Side-chain replacements in a minibinder against a head-tail joining protein

The target is a head-tail joining protein from Alphaproteobacteria. Its site combines a helical patch rich in leucine and phenylalanine, strands bearing both nonpolar and charged side chains, and several flanking loops.

Target sequence: MGLLDGGLQAVFAGAFGPLFLDGTLHKVETTPDGEGGVIRTPTDTPIKGMVDRYSEAYRASAGIPETDARLIVLQHGVGAAPDTDSEITLRGARYRVMAVEQDPAQAAWTIRGRPV

Starting binder, 90 residues: LKAIRRMIREIKAGLKILRLLIKEAKKNIKKEKRKMKAGEVTEHTKAPKTGFSYVDLKKQFKFFKMMYGVTQKLLRRTRRRLARAKAAHN

Predicted complex (target, then binder):
């Protein structure tokens, strides 16, 4: 199909960007402090994302706690990928990143987020 | 009221796109499955036209199906918002 021949990342951003919520990806850079410790510097990146719930059947089979939400974050325009040291803010709620899965065409990250 | 109606139209357009993506992913999965049965490729062999293997296409299909469900939930919530806004206006 022609929709899959090009950059799916851009197609997804165009189709769903207006529907996704504005949010923030919080990453932390660490640098040595000169005394055997580290300086942690937060780096915030704007994102577009959605919050969803896992089905009960999937929660049971995959061992996903009820506290955890499924976050869907568009990759387009986001230079640094989320990892398990990252946090995400969507619509005023802050989530710790527990797991990240990426669509093979790199359209979005699917993230298991735990409210903090 | 006009902003909520615009959002509903955009959600419906997103669902239409997802239906097309799901249909295409299903078609591509069937093509690779036939090639696998014929011994021409493995589940990891990337198809020349798409650049995706059978495994990749299955992951794409799963992702598109999940997005369809999420977008349907958004439509239902947004329709409820419209109904509440109409009731409050009257």
């Amino acid at each position: 199909m022609g929709l899959l021949d090009g950059g799916l990342q851009a197609v997804f951003a165009g189709a769903f960007g207006p529907l996704f919520l504005d949010g923030t990806l919080h990453k932390v850079e660490t640098t040595p402090d000169g005394e055997g410790g580290v300086i942690r510097t937060p780096t915030d990146t704007p994102i577009k994302g959605m919050v969803d719930r896992y089905s009960e059947a999937y929660r049971a089979s995959a061992g996903i706690p009820e506290t955890d939400a499924r976050l869907i974050v568009l990759q387009h325009g986001v230079g640094a990928a989320p990892d398990t040291d990252s946090e995400i803010t969507l619509r005023g709620a802050r989530y710790r990143v527990m797991a990240v899965e990426q669509d093979p065409a790199q359209a979005a990250w699917t993230i298991r987020g735990r409210p903090v | 009221l006009k902003a909520i109606r615009r959002m509903i139209r955009e959600i419906k357009a997103g669902l239409k796109i997802l239906r097309l993506l799901i249909k295409e992913a299903k078609k591509n999965i069937k093509k690779e499955k036939r090639k696998m049965k014929a011994g021409e490729v493995t589940e990891h062999t990337k198809a020349p036209k798409t650049g995706f293997s059978y495994v990749d296409l299955k992951k794409q299909f799963k992702f598109f199906k999940m997005m369809y469900g999420v977008t349907q939930k958004l439509l239902r919530r947004t329709r409820r918002r419209l109904a509440r806004a109409k009731a409050a206006h009257n």

The binder lays two helices across this site. Helix 1 meets the target's N-terminal region, while helix 2 runs from target Pro104 past Phe12 and Ile72 to Asp52. All structures here are predicted, and the binding outcomes are computed from them rather than measured. Each mutant is made from, and compared with, the incumbent, meaning the best binder so far.

1. With glutamate in place of Asp56 and arginine in place of Met67, predicted affinity goes down sharply. Both sit on helix 2, where Asp56 rests against target Pro104 and Met67 lies among target Phe12, Phe16, Phe20 and Ile72. The mutant cannot be placed reliably on the target. A charge in that oily pocket is the likelier culprit, though the two replacements are not separated.

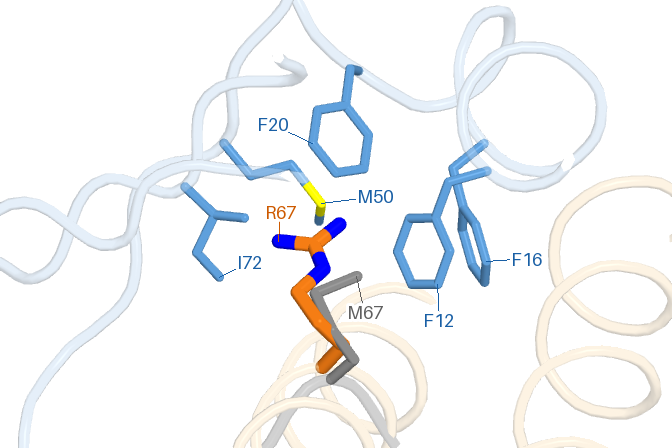
Arginine (new, orange) in place of Met67 (old, gray), laid onto the earlier design's pose, with target Phe12, Phe16, Phe20, Met50 and Ile72 in blue. In every panel, a dashed line is a polar contact in that particular model; some don't hold up in repeat predictions, and the text doesn't count them.

2. The mutant with arginine in place of Asp56 and alanine in place of Lys73 is predicted to bind less strongly. In the incumbent, Lys73 forms a salt bridge with target Asp52, which alanine cannot make. That loss could explain the result, as could the longer, positive side chain near target Pro104, but the modelled complex is too uncertain to decide.

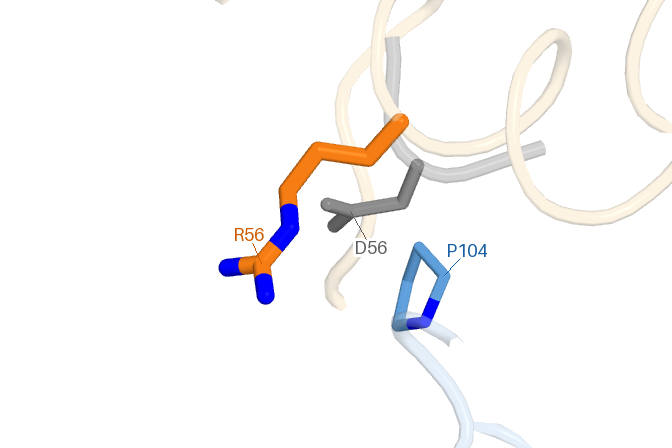
Arginine in place of Asp56, with target Pro104.

3. With alanine in place of Leu18 and glycine in place of Asp56, one would expect weaker binding than the incumbent's. Leu18, on helix 1, normally leans on target Phe16, and no dependable binding geometry emerges for the mutant. Alanine offers less nonpolar surface and glycine tends to loosen helices, so either might contribute.

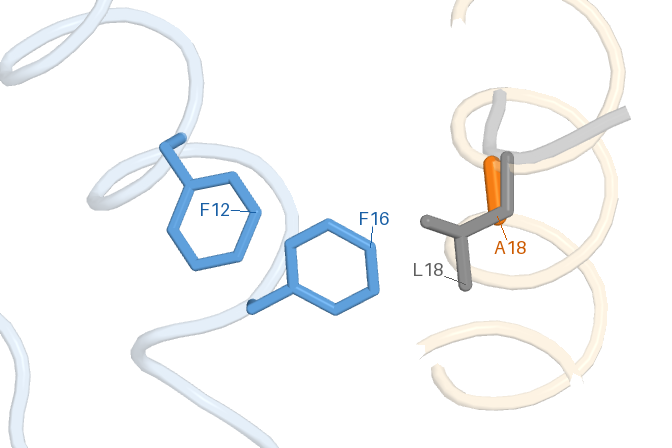
Alanine in place of Leu18, with target Phe12 and Phe16.

4. For isoleucine in place of Phe63 and phenylalanine in place of Leu74, the model gives severely impaired binding. On helix 2, Phe63 fits between target Phe12, Asp103 and Ala108, while Leu74 meets target Leu19 and Met50. The mutant's position is unresolved. Both replacements remain hydrophobic, which suggests that shape matters at one or both sites.

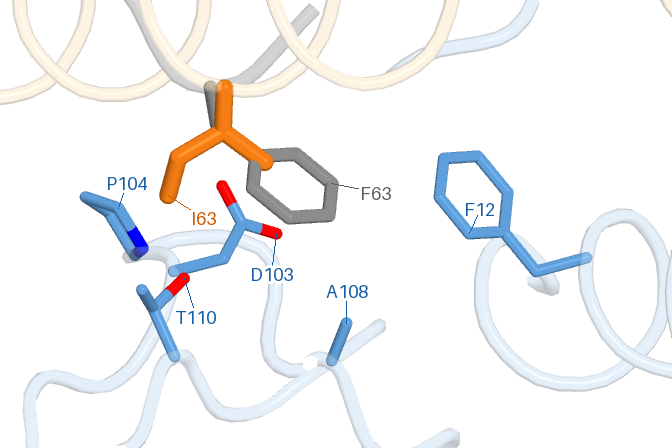
Isoleucine in place of Phe63, with target Phe12, Asp103, Pro104, Ala108 and Thr110.

5. From what the model says, methionine in place of Ile22 likely has little effect on binding. Neither side chain makes a lasting contact with the target from this helix 1 position, so the interface presumably does not feel the exchange. The starting design remains the incumbent.

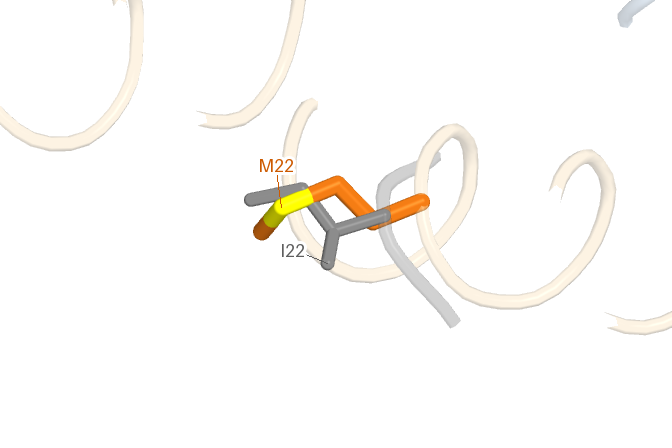
Methionine in place of Ile22, with no target residue near enough to draw.

6. With leucine in place of Gln60, predicted affinity goes up substantially. Both side chains lie against target Pro104 from helix 2, so the partner is unchanged. The gain plausibly comes from chemistry: leucine covers the nonpolar proline ring without the cost of pulling an amide out of water. This mutant becomes the incumbent.

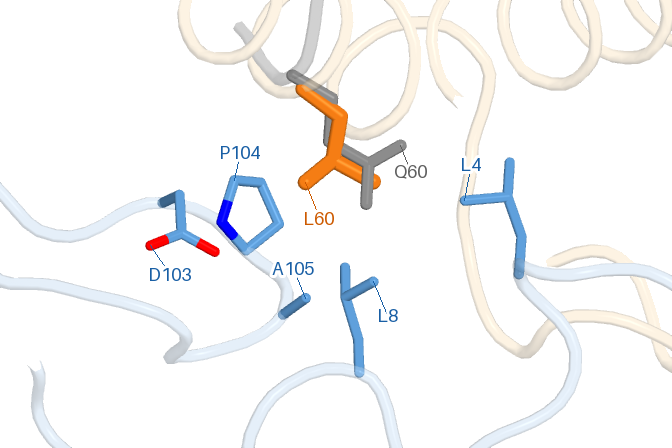
Leucine in place of Gln60, with target Leu4, Leu8, Asp103, Pro104 and Ala105.

7. The mutant with arginine in place of Phe63 and leucine in place of Met66 is expected to bind less strongly. Arg63 forms a salt bridge with target Asp103 and hydrogen bonds to target Thr110 and the Ala108 backbone, but both it and binder Leu21 lack the former contact with target Phe12. Leu66 keeps methionine's partners, target Arg70 and Ile72. The new polar bonds seem not to repay the lost nonpolar packing, although Leu66 may share the blame.

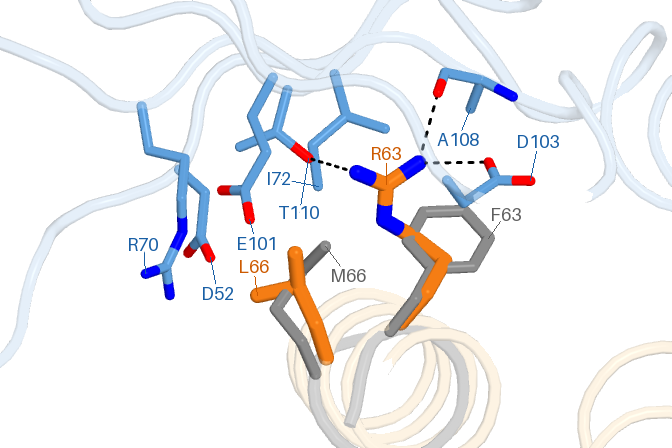
Arginine in place of Phe63 and leucine in place of Met66, with target residues including Arg70, Ile72, Asp103, Ala108 and Thr110.

8. With glutamine in place of Glu24 and glycine in place of Ala25, one would expect binding about as tight as the incumbent's. Glu24 touches target Leu4, whereas Gln24 also reaches target Gly2 and Leu3 and hydrogen bonds to the latter's backbone. Position 25 only grazes target Leu4 either way. The added contacts bring no evident gain, and neither replacement is kept.

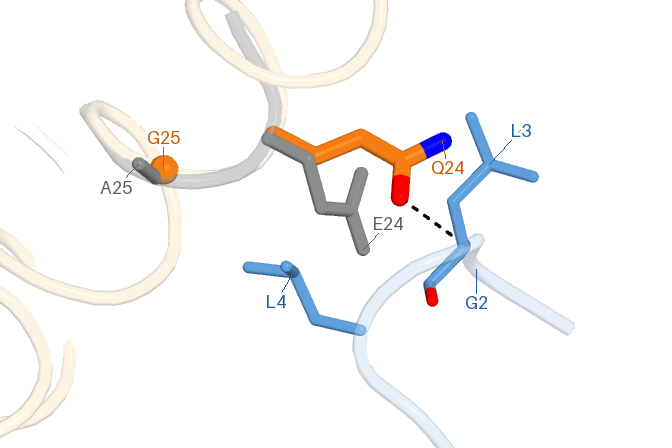
Glutamine in place of Glu24 and glycine in place of Ala25, with target Gly2, Leu3 and Leu4.

9. For glutamine in place of Asp56 and lysine in place of Arg77, modelled binding is essentially unaltered. Gln56 still meets target Pro104, suggesting that the negative charge is dispensable. Arg77 has no regular partner, while Lys77 approaches the similarly charged target Arg91. Elsewhere, binder Leu20 picks up target Leu3 and binder Val70 lets go of target Met50. The incumbent stands.

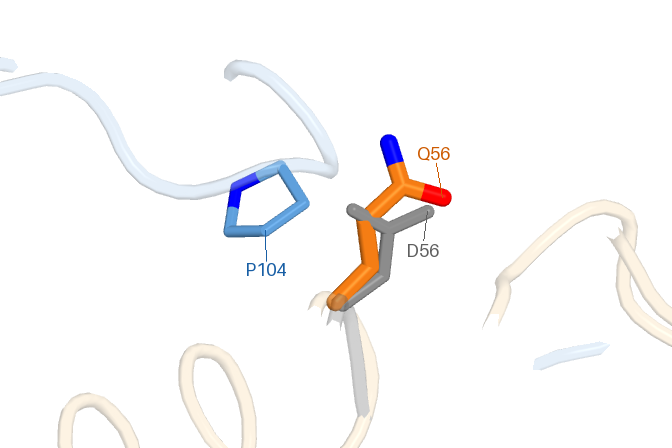
Glutamine in place of Asp56, with target Pro104.

10. According to the model, tyrosine in place of Phe63 likely diminishes binding. The ring still touches target Phe12 and Asp103 but leaves Ala108. Binder Leu21 also loses target Phe12, and binder Met67 loses target Phe16. Since only a hydroxyl is added, the pocket appears too snug or too nonpolar to accept it without disturbing the neighboring packing.

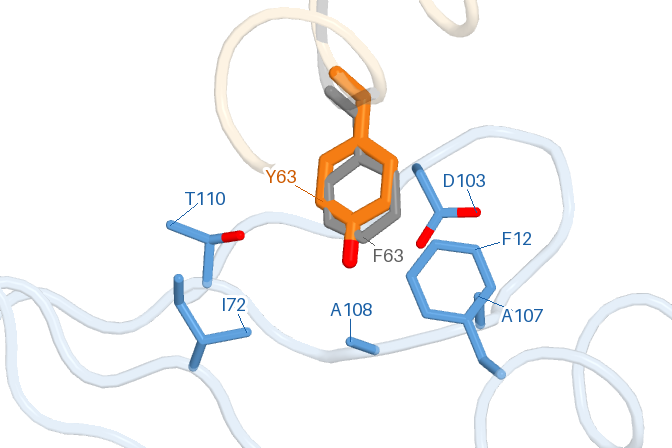
Tyrosine in place of Phe63, with target Phe12, Ile72, Asp103, Ala107, Ala108 and Thr110.

11. With glutamine in place of Glu10 and histidine in place of Leu21, predicted affinity goes up. Position 10 only brushes target Pro18 and Leu19, before and after. His21 retains target Leu3 and Leu8 but gives up Phe12. On helix 2, Leu74 gains target Leu19 and Val70 loses target Met50. These contacts do not readily explain the improvement, and neither replacement can be credited alone. Both join Leu60 in the incumbent.

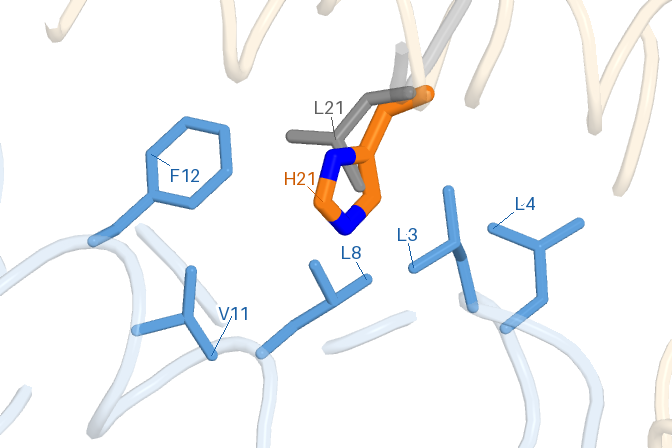
Histidine in place of Leu21, with target Leu3, Leu4, Leu8, Val11 and Phe12.

12. The mutant with aspartate in place of Phe63 is predicted to bind far less strongly. The incumbent's ring is surrounded by target Phe12, Asp103, Ala107 and Ala108, and with aspartate the model settles on no convincing complex. A short carboxylate would presumably leave the pocket underfilled while repelling target Asp103.

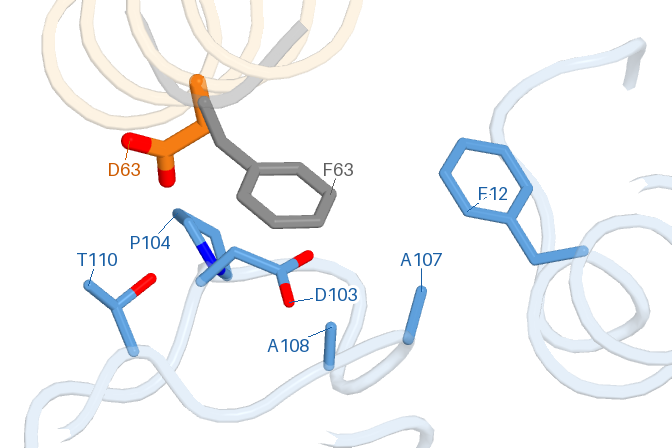
Aspartate in place of Phe63, with target residues including Phe12, Asp103, Ala107 and Ala108.

13. With phenylalanine in place of Ile17 and valine in place of Ala25, one would expect tighter binding. Ile17 scarcely reaches target Val11 and Ala15, whereas Phe17 lies against both and against target Phe12 and Phe16. Val25 engages target Leu4, which Ala25 does not steadily touch. Binder Asn28 gains target Leu4 and binder Val70 regains target Met50, while binder Leu18 and Phe64 lose target Phe12 and binder His21 loses target Leu8. Fuller nonpolar coverage by helix 1 is a reasonable explanation, and the pair is carried forward together.

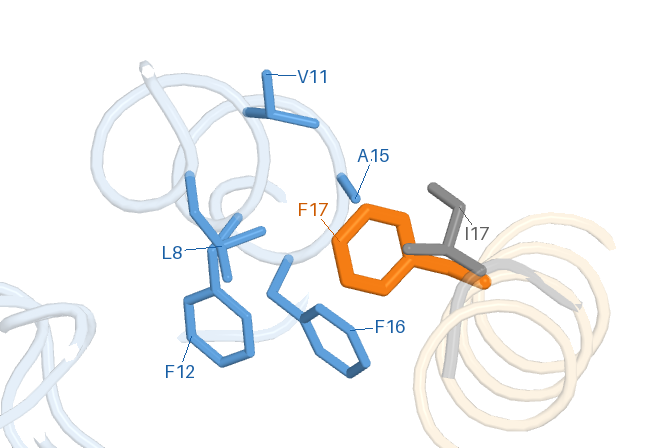
Phenylalanine in place of Ile17, with target Leu8, Val11, Phe12, Ala15 and Phe16.

14. For tyrosine in place of Leu18 and lysine in place of Leu60, the model gives greatly impaired binding. The two leucines contact target Phe16 and Pro104 respectively, and the mutant yields no trustworthy arrangement. Lysine puts a charge where leucine has already outperformed polar glutamine, which fits a nonpolar preference at position 60. The bulkier Tyr18 may also crowd its site.

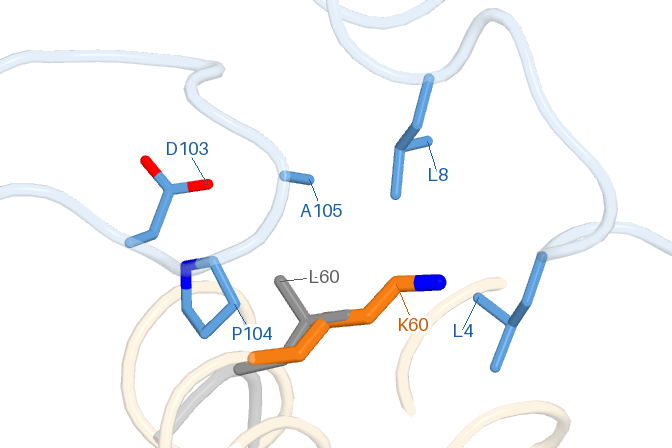
Lysine in place of Leu60, laid onto the earlier design's pose, with target Leu4, Leu8, Asp103, Pro104 and Ala105.

15. Going by the model, glutamine in place of Met66 with isoleucine in place of Leu74 likely diminishes binding. Met66 lies along target Arg70 and Ile72, whereas Gln66 merely skims target Arg70 and Thr110. Ile74 meets target Met50 more firmly than leucine does, and binder Met67 now reaches it too. However, binder Phe64 loses target Leu8 and binder Val70 loses target Ile72. Poorer coverage of target Ile72 may be the main cost.

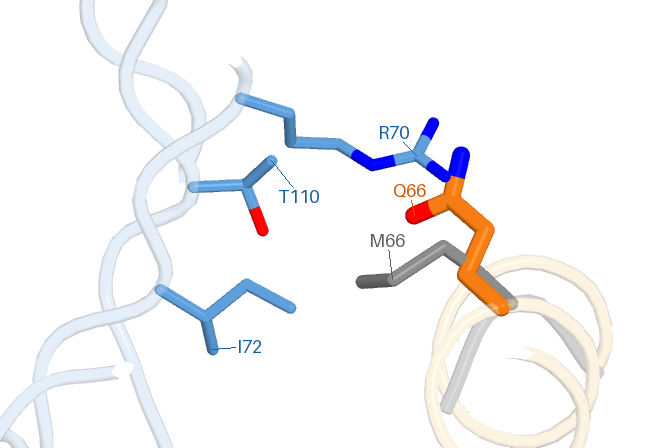
Glutamine in place of Met66, with target Arg70, Ile72 and Thr110.

16. With glutamine in place of Asn90, predicted affinity stays about the same. This is the binder's C-terminal residue, and neither amide has a consistent partner on the target, so an extra methylene presumably changes little. Asn90 stays.

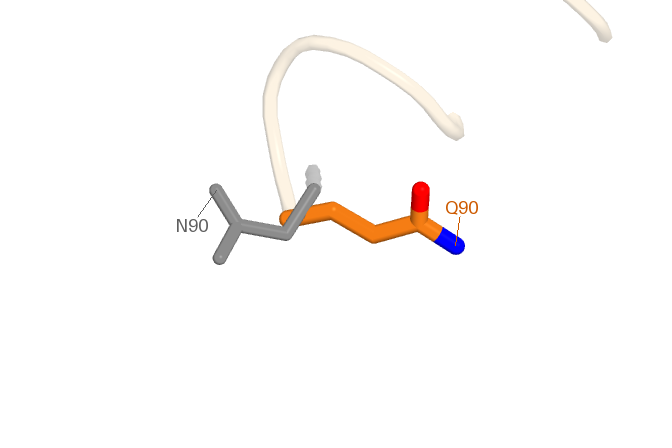
Glutamine in place of Asn90, with no target residue close enough to show.

17. The mutant with asparagine in place of Thr50 is predicted to bind about as strongly as the incumbent. From the loop between the binder's helices, either residue touches target Leu4, so both small polar side chains seem acceptable. Binder Phe64 loses target Leu8 without evident penalty. The replacement is not adopted.

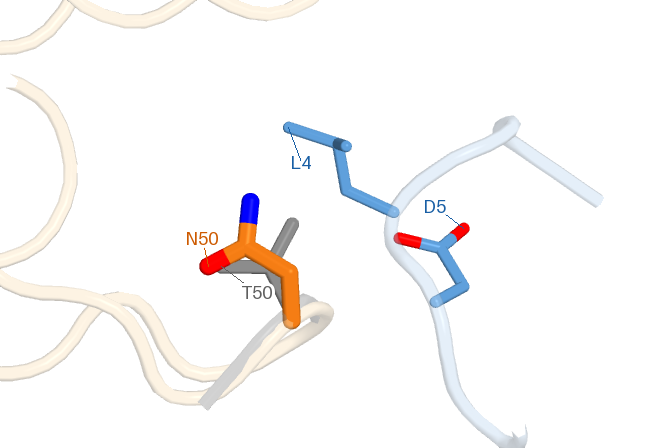
Asparagine in place of Thr50, with target Leu4 and Asp5.

The best design overall is mutant 13, which differs from the start by Gln10, Phe17, His21, Val25 and Leu60. Its interface is modelled with confidence, and it is predicted to bind far better than the starting design.

Final sequence: LKAIRRMIRQIKAGLKFLRLHIKEVKKNIKKEKRKMKAGEVTEHTKAPKTGFSYVDLKKLFKFFKMMYGVTQKLLRRTRRRLARAKAAHN

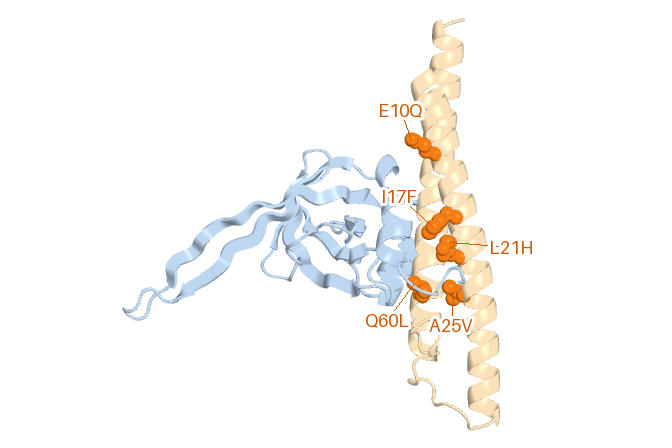
The whole final complex, with the target pale blue, the binder pale orange and the side chains that differ from the start as orange spheres.

The predictions favor a largely nonpolar face on binder helix 2. Position 63 wants phenylalanine, against target Phe12 and the segment from Asp103 to Ala108. Leucine at 60, over target Pro104, gives the clearest gain from a single replacement. Met67 in the target's aromatic pocket, Met66 and Val70 over target Ile72, and Lys73 paired with target Asp52 are worth keeping, though their support comes from contacts and paired replacements.

On helix 1, the predictions favor phenylalanine at 17 against the target's helical patch together with valine at 25 against target Leu4, while Leu18 stays on target Phe16. Binder Gln10 and His21 are favored as a pair, for unclear reasons. Binder positions 22, 50 and 90 accept conservative changes without predicted benefit.

The predictions disfavor charge or added polarity at binder positions 60, 63, 66 and 67, down to a single hydroxyl on Phe63. In these models, extra hydrogen bonds and salt bridges are no reason to give up well-fitted hydrophobic packing.